Researcher: The target is a bacterial PPC domain-containing protein, with this sequence: MKKYMGYEFGRFMILNLKRDDLLLETIEKELKKSGIKNALLTSAIGSLQKVVLHRVVGTGREPEDEFVTLEKPMELASLQGMVLDGKAHFHMVVSDVEQSYTGHLEPGTKVLYLGEVSLVELKGVSLTREKNEDNIGMIVEKEEEN

The starting design is an 85-residue minibinder: SSRQIEQAQEYFNDLLDIAERYRENGSPEEMEFIADQIMDAIERVIHQVKRLAEDGDEDAQEVLDEMTERYDDVKEEFKEVIKNN

This is the structural model for those sequences.
């Protein structure tokens, strides 16, 4: 286990996404435009017309995943995670009229009617993710040369 | 499994379609940003297929070779567009 501590939040960002907006891409784009590199996702809900996610299907040392594409009306019930070094790592729960699906949010996920997303900037940290020997992205401190 | 390969191919093609749409209609800033996101996603898909090929799946190896070639072409196309804008 590794621990990283911060003591201050910065700006809030609220995004109101509309039909055909790409969920993950829009979030990362708006953070980059604002110069926010590290953020906590505080809330996300809405409706989606297309969901792309990946999920774990194995128990070996290196993760084994599958990609799932769903093109149907779906509710975005939950989105959780952090943006570090400008890269989002979010897990989601979505549902159609019959069941729920859970996994890692991937590009290509698209809004149906609306999306409401809020984030808060994390200050006092400089973090990124690096693959370890098992190809698992672990949080590490970002090295600065300046 | 052949299901995992088919899912990976479907998503790979979706990512190429997204990239094409932005290449045709996006601003230079959108193009650079989308290229970065799409490239990262494509690399994750290729890595998943590479793992299946390393486990001895001959169909996965064929798909991996095809994906890798198409990915190299897409990288070059984005470099050309960004460089010319």
């Amino acid at each position: 286990m590794k621990k990283y501590m911060g003591y201050e939040f910065g700006r809030f960002m609220i995004l109101n996404l509309k039909r055909d907006d790409l969920l993950l891409e829009t979030i990362e784009k708006e953070l980059k435009k604002s110069g926010i590199k590290n953020a906590l996702l505080t809330s996300a809900i809405g409706s989606l017309q297309k969901v792309v996610l990946h999920r774990v299907v194995g128990t070996g040392r290196e993760p084994e995943d599958e990609f799932v594409t769903l093109e149907k009306p779906m509710e975005l019930a939950s989105l959780q995670g952090m943006v570090l070094d400008g890269k989002a790592h979010f897990h989601m729960v979505v549902s159609d009229v019959e069941q729920s699906y859970t996994g890692h949010l991937e590009p290509g996920t698209k809004v149906l009617y609306l999306g409401e997303v809020s984030l808060v900037e994390l200050k006092g940290v400089s973090l990124t993710r690096e693959k370890n020997e098992d190809n698992i992205g672990m949080i590490v401190e970002k090295e600065e040369e300046n | 499994s052949s299901r995992q390969i088919e899912q990976a191919q479907e998503y790979f093609n979706d990512l190429l379609d997204i990239a094409e749409r932005y290449r045709e209609n996006g601003s230079p800033e959108e193009m650079e940003f989308i290229a970065d996101q799409i490239m990262d996603a494509i690399e994750r898909v290729i890595h998943q297929v590479k793992r299946l090929a390393e486990d001895g799946d001959e169909d996965a190896q064929e798909v991996l070779d095809e994906m890798t070639e198409r990915y190299d072409d897409v990288k070059e196309e984005f470099k050309e567009v960004i460089k010319n804008n």

Where does it sit?

Modeller: Its first two helices lie across target strands bearing Lys50, Val52 and Phe67, the loops around Glu62 and Pro107, and a helix carrying Glu25, Glu28 and Lys29. Every structure and binding outcome here is a prediction, with nothing measured.

Researcher: Arg21, in the binder's first helix, sits near the like charge of target Lys110. What does Arg21Leu do?

Modeller: Predicted binding is unchanged, so the starting design stays. Leucine makes no steady target contact, and the repulsion it removes is probably minor.

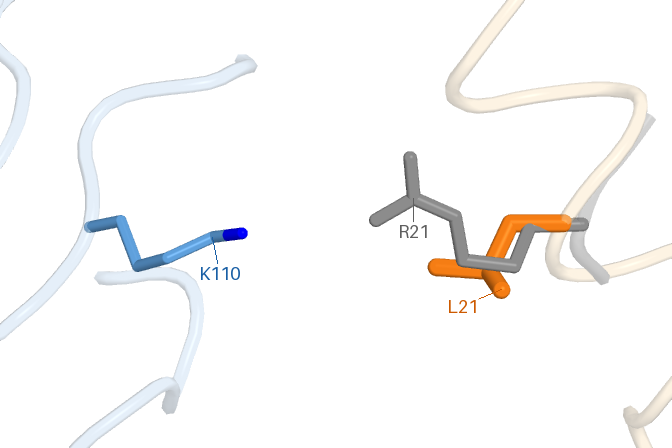
Arg21Leu beside target Lys110, with the old side chain gray, the new one orange and target residues blue. Each close-up shows one of several predicted models, with close polar atoms joined by dashes; the text follows the consensus of the predictions, so the two can differ.

Researcher: Asp40, in the binder's second helix, forms a salt bridge with target Lys87. What about Asp40Glu?

Modeller: Computed binding holds level, and Asp40 stays. Glutamate makes the same bridge, so either acid seems to reach. Binder Arg3 loses its bridge to target Glu66.

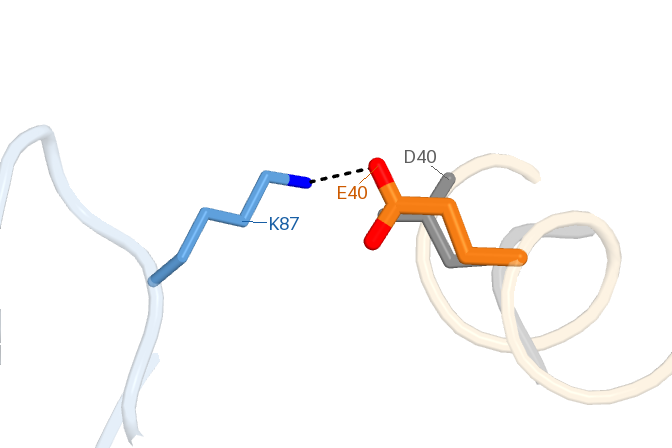
Asp40Glu with target Lys87.

Researcher: Ile18, in the first helix, only grazes target Leu22 and Gly108. How does Ile18Met fare?

Modeller: Predicted binding is improved, making this the best design so far. Methionine packs against Gly108, probably because its longer, flexible chain can reach the backbone that glycine leaves exposed. Binder Arg21 also no longer sits near target Lys110.

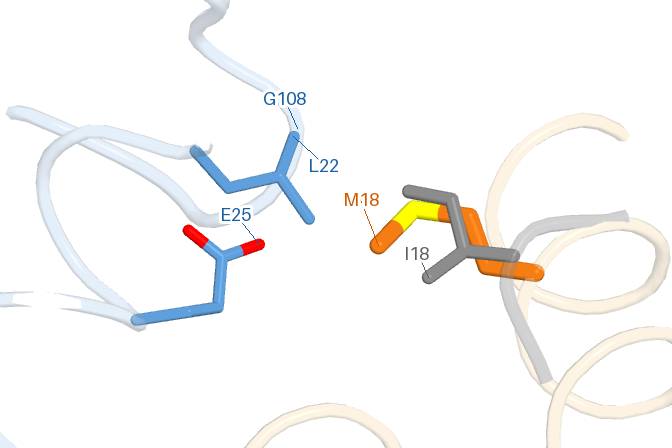
Ile18Met with target Leu22, Glu25 and Gly108.

Researcher: Near the binder's N-terminus, Arg3 pairs with target Glu66 but lies close to target Arg55. And Arg3Tyr?

Modeller: The modelled interaction is about as strong, and Arg3 remains. Tyrosine hardly reaches Glu66, so losing both an attraction and a repulsion may even out. Binder Gln4 loses its hydrogen bond to target Glu64, while binder Gln7 trades packing on Phe67 for a bond to the Thr69 backbone.

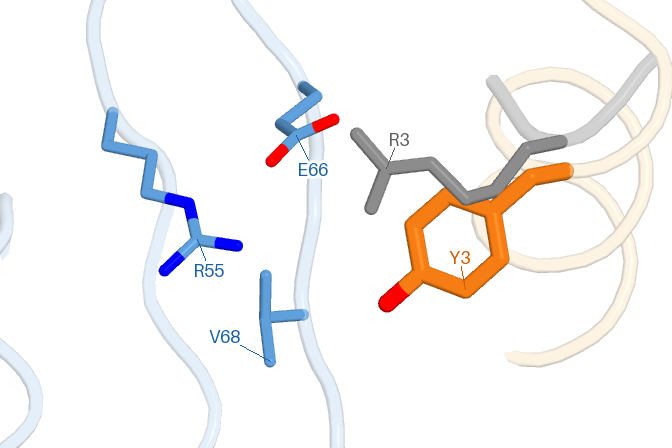
Arg3Tyr with target Arg55, Glu66 and Val68.

Researcher: Gln37, in the second helix, rests against target Glu25 and Glu28 and hydrogen-bonds to the latter. What happens with Gln37Ile?

Modeller: It is expected to be a stronger binder and becomes the best design so far. Isoleucine packs on Glu25 and Pro107. Covering the nonpolar proline ring plausibly outweighs losing the hydrogen bond and, further along, binder Arg51's salt bridge to target Glu62.

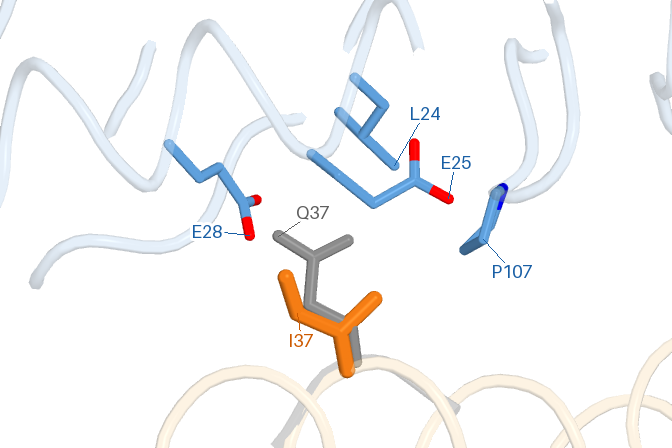
Gln37Ile with target Leu24, Glu25, Glu28 and Pro107.

Researcher: Arg51, late in that helix, lies against target Glu62 and Glu64 and bonds to the Glu62 backbone. What of Arg51Tyr?

Modeller: Predicted binding is essentially unchanged, so arginine stays. Tyrosine covers the same glutamates without the hydrogen bond, suggesting that packing here can serve without a positive charge.

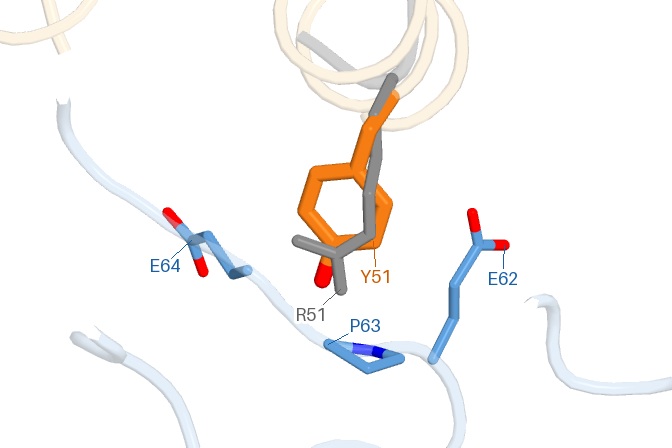
Arg51Tyr with target Glu62, Pro63 and Glu64.

Researcher: Next come Glu10Trp, Tyr11Ser, Gln48Met and Arg51Met together. In the first helix, Glu10 brushes target Thr69, while Tyr11 packs on Val52, Phe67 and Glu106 and bonds to the Pro107 backbone. In the second, Gln48 lies on Asp65 and Phe67 and bonds to the Asp65 backbone, and Arg51 sits as before.

Modeller: Computed binding goes down sharply, and none is kept. Trp10 finds no steady partner and Ser11 retains only Phe67. Met48 and Met51 lie along the target from Glu62 to Phe67 without the old backbone bonds. Losing the tyrosine's broad coverage is a likely cause, though this design cannot isolate it.

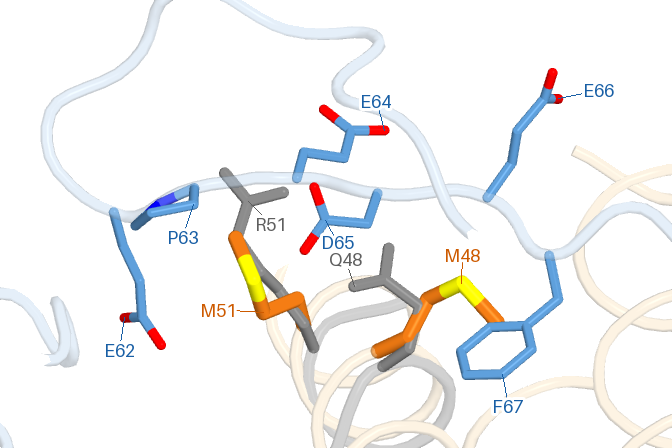
Gln48Met and Arg51Met with target residues Glu62 through Phe67.

Researcher: Gln7, in the first helix, packs against target Phe67. What does Gln7Gly give?

Modeller: The modelled interaction gets stronger, and this is now the best design so far. Glycine scarcely touches Phe67. Binder Arg51 regains its bridge to target Glu62, while binder Asp40 loses its own to Lys87. These contacts don't explain the gain, and glycine usually destabilizes helices, though removing bulk might let the helix settle differently.

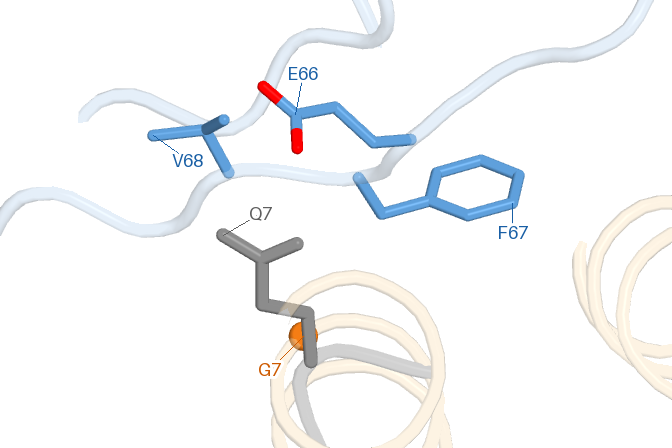
Gln7Gly with target Glu66, Phe67 and Val68.

Researcher: Now take Ile34Phe, Gln48Ala, Arg51Val and Asn85Ala. Ile34, in the second helix, and the C-terminal Asn85 have no steady contact. Gln48 still holds target Asp65 and Phe67, and Arg51 pairs with Glu62 and bonds to the Pro63 backbone.

Modeller: Computed binding goes up, and all four enter the best design so far. Phe34 packs on target Glu25, Ala48 on Phe67, and Val51 on Glu62 and Glu64, while Ala85 stays clear. Binder Leu52 now meets Glu64, and Asp40 recovers its bridge. Smaller side chains may let the helix nestle against the acidic loop, but no single substitution can take the credit.

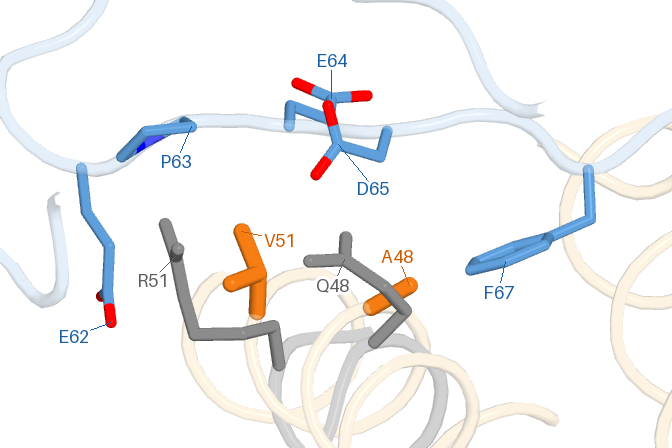
Arg51Val and Gln48Ala with target Glu62, Pro63, Glu64, Asp65 and Phe67.

Researcher: The binder's own Glu62, in its third helix, has no steady target contact. What about Glu62Val?

Modeller: Predicted binding is unchanged, and glutamate stays. Valine makes no lasting contact either, as expected for a position away from the interface.

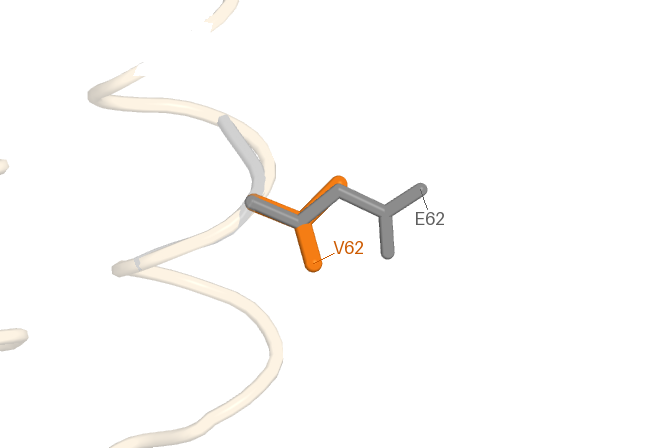
Binder substitution Glu62Val, with no target residue near enough to draw.

Researcher: Consider Ala8Ser, Tyr11Phe, Asp14Ser and Ala48Leu. Ala8 skims target Phe67 and Ala48 packs on it. Tyr11 keeps its packing and its bond to the Pro107 backbone, and Asp14, a turn further on, pairs with target Lys50.

Modeller: This is expected to be a weaker binder and is set aside. Ser8 still skims Phe67, and Leu48 adds contact with Asp65. Phe11 preserves the packing but lacks the hydroxyl for the backbone bond, and Ser14 offers Lys50 only a hydrogen bond. Binder Asp36 and Asp40 also lose their bridges to target Lys87. These polar losses may together account for the drop.

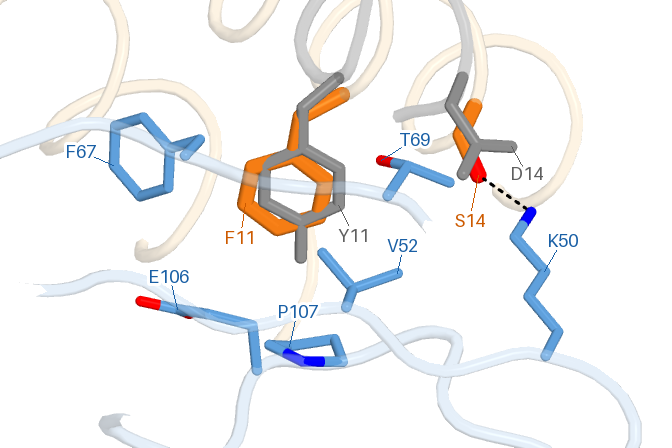
Tyr11Phe and Asp14Ser with target Lys50, Val52, Phe67, Thr69, Glu106 and Pro107.

Researcher: How about Tyr11Leu, Glu30Lys, Arg44His and Val45Ile? Tyr11 sits as before. Along the second helix, Glu30 pairs with target Lys29, Arg44 pairs with Glu106, and Val45 rests on Phe67.

Modeller: Predicted binding is greatly reduced, so the best design so far stands. Leu11 touches Val52 and Phe67 but loses Glu106 and the backbone bond. Lys30 has no steady partner, while His44 and Ile45 pack on Phe67. That packing apparently cannot replace the salt bridges and the tyrosine's reach, although the effects are entangled.

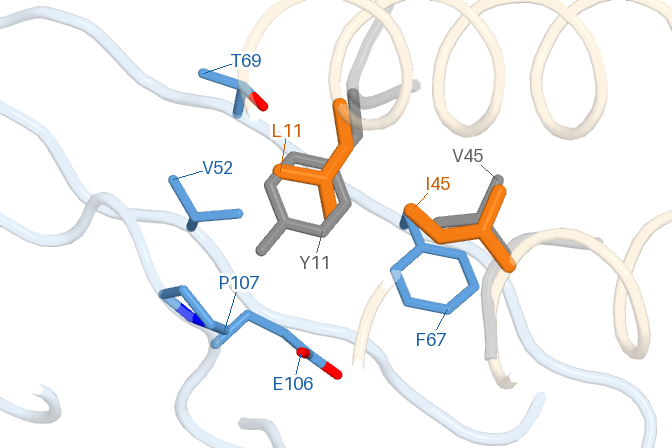
Tyr11Leu and Val45Ile with target Val52, Phe67, Thr69, Glu106 and Pro107.

Researcher: Phe33, early in the second helix, lies across target Glu28, Lys29 and Lys32. What does Phe33Gln do?

Modeller: Computed binding stays about level, and phenylalanine is retained. Glutamine packs on Lys32 and bonds to the Glu28 backbone. That may offset the lost ring, along with the contacts that binder Glu30 and Phe34 give up with the same target helix.

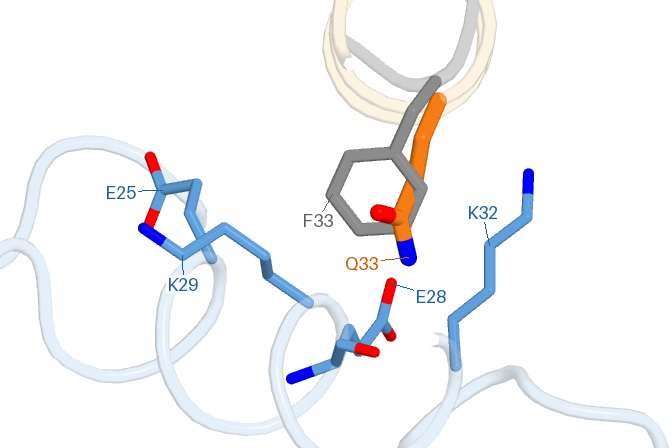
Phe33Gln with target Glu25, Glu28, Lys29 and Lys32.

Researcher: Phe34Met, Ile37Ala, Arg44Glu and Ala48Glu all fall in the second helix. Phe34 and Ile37 pack on target Glu25, Ile37 also covers Pro107, Arg44 pairs with Glu106, and Ala48 meets Phe67. What results?

Modeller: The modelled interaction gets much weaker, and none is carried forward. Met34 keeps Glu25, but Ala37 hardly reaches Pro107. Both new glutamates touch Phe67, yet Glu44 sits near target Glu106, and Glu48 near Asp65, whose backbone it bonds to. Charge repulsion and thinner packing probably both contribute.

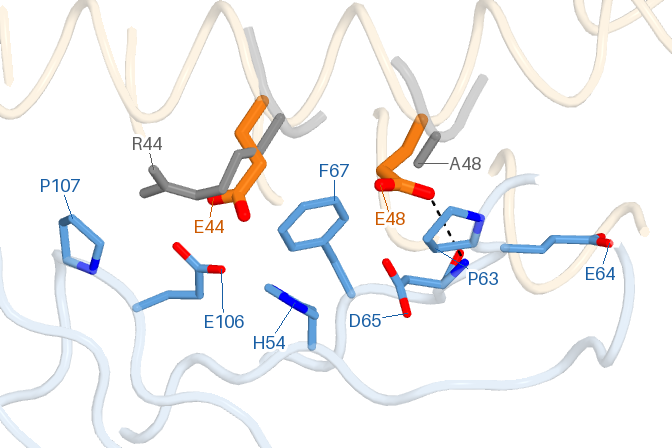
Ala48Glu and Arg44Glu with target His54, Pro63, Glu64, Asp65, Phe67, Glu106 and Pro107.

Researcher: And Glu10Leu, Glu30Trp, Phe33Glu and Phe34His? Glu10 brushes target Thr69, Glu30 pairs with Lys29, and the phenylalanines cover the target helix from Glu25 to Lys32.

Modeller: Predicted binding is reduced, and these are dropped. Leu10, Trp30 and Glu33 only graze Thr69, Lys29 and Lys32 respectively, and His34 has no steady contact. Binder Asp36 also loses its bridge to Lys87. A loosened hold on the target helix is the likely reason.

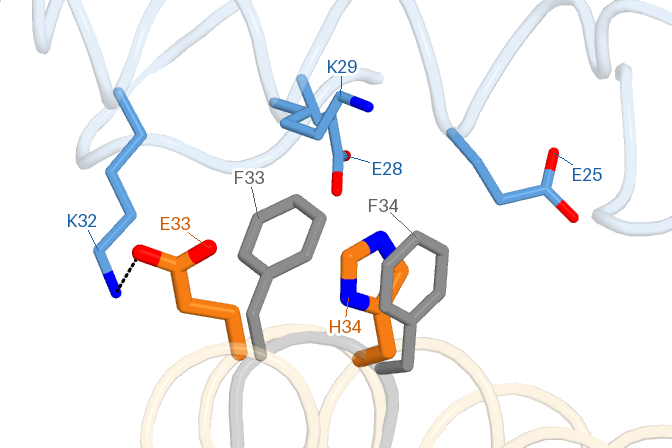
Phe33Glu and Phe34His with target Glu25, Glu28, Lys29 and Lys32.

Researcher: Glu10 makes only that glancing contact with target Thr69. What does Glu10Lys do alone?

Modeller: Computed binding is about the same, so Glu10 stays. Lysine packs on Thr69 and forms a salt bridge with target Glu71, but a pair at the interface's edge may gain little in competition with water.

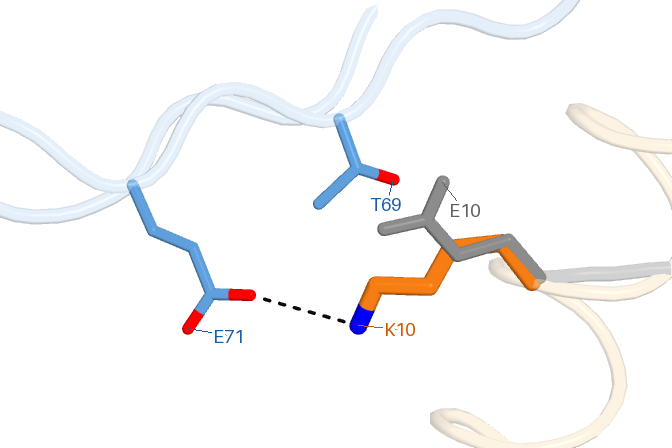
Glu10Lys with target Thr69 and Glu71.

Researcher: Which design is best overall?

Modeller: The one carrying Gln7Gly, Ile18Met, Ile34Phe, Gln37Ile, Gln48Ala, Arg51Val and Asn85Ala. It is expected to be a much stronger binder than the starting design, and its predicted interface is confident.

Its sequence is: SSRQIEGAQEYFNDLLDMAERYRENGSPEEMEFFADIIMDAIERVIHAVKVLAEDGDEDAQEVLDEMTERYDDVKEEFKEVIKNA

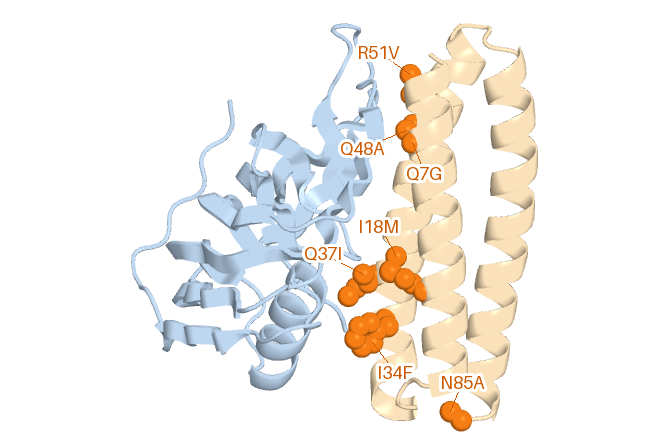
The final complex, with the target pale blue, the binder pale orange and side chains that differ from the start as orange spheres.

Researcher: What does this target want from a binder?

Modeller: The predictions favor nonpolar packing flanked by matched charges. Single substitutions support methionine at binder position 18 against target Gly108, isoleucine at 37 against Pro107 and, less explicably, glycine at 7.

The remaining evidence comes from grouped substitutions and is less certain. It favors tyrosine at 11, covering target Val52 and Phe67 and bonding to the Pro107 backbone, phenylalanine at 34 against Glu25, and compact nonpolar residues at 48 and 51. It also favors keeping binder Asp14, Glu30 and Arg44 opposite target Lys50, Lys29 and Glu106, and acids at 36 and 40 facing Lys87.

The predictions argue against replacing Tyr11, putting acids at 44 and 48, or stripping both rings from 33 and 34. Tuning peripheral charges at binder positions 3, 10 and 21 makes little computed difference.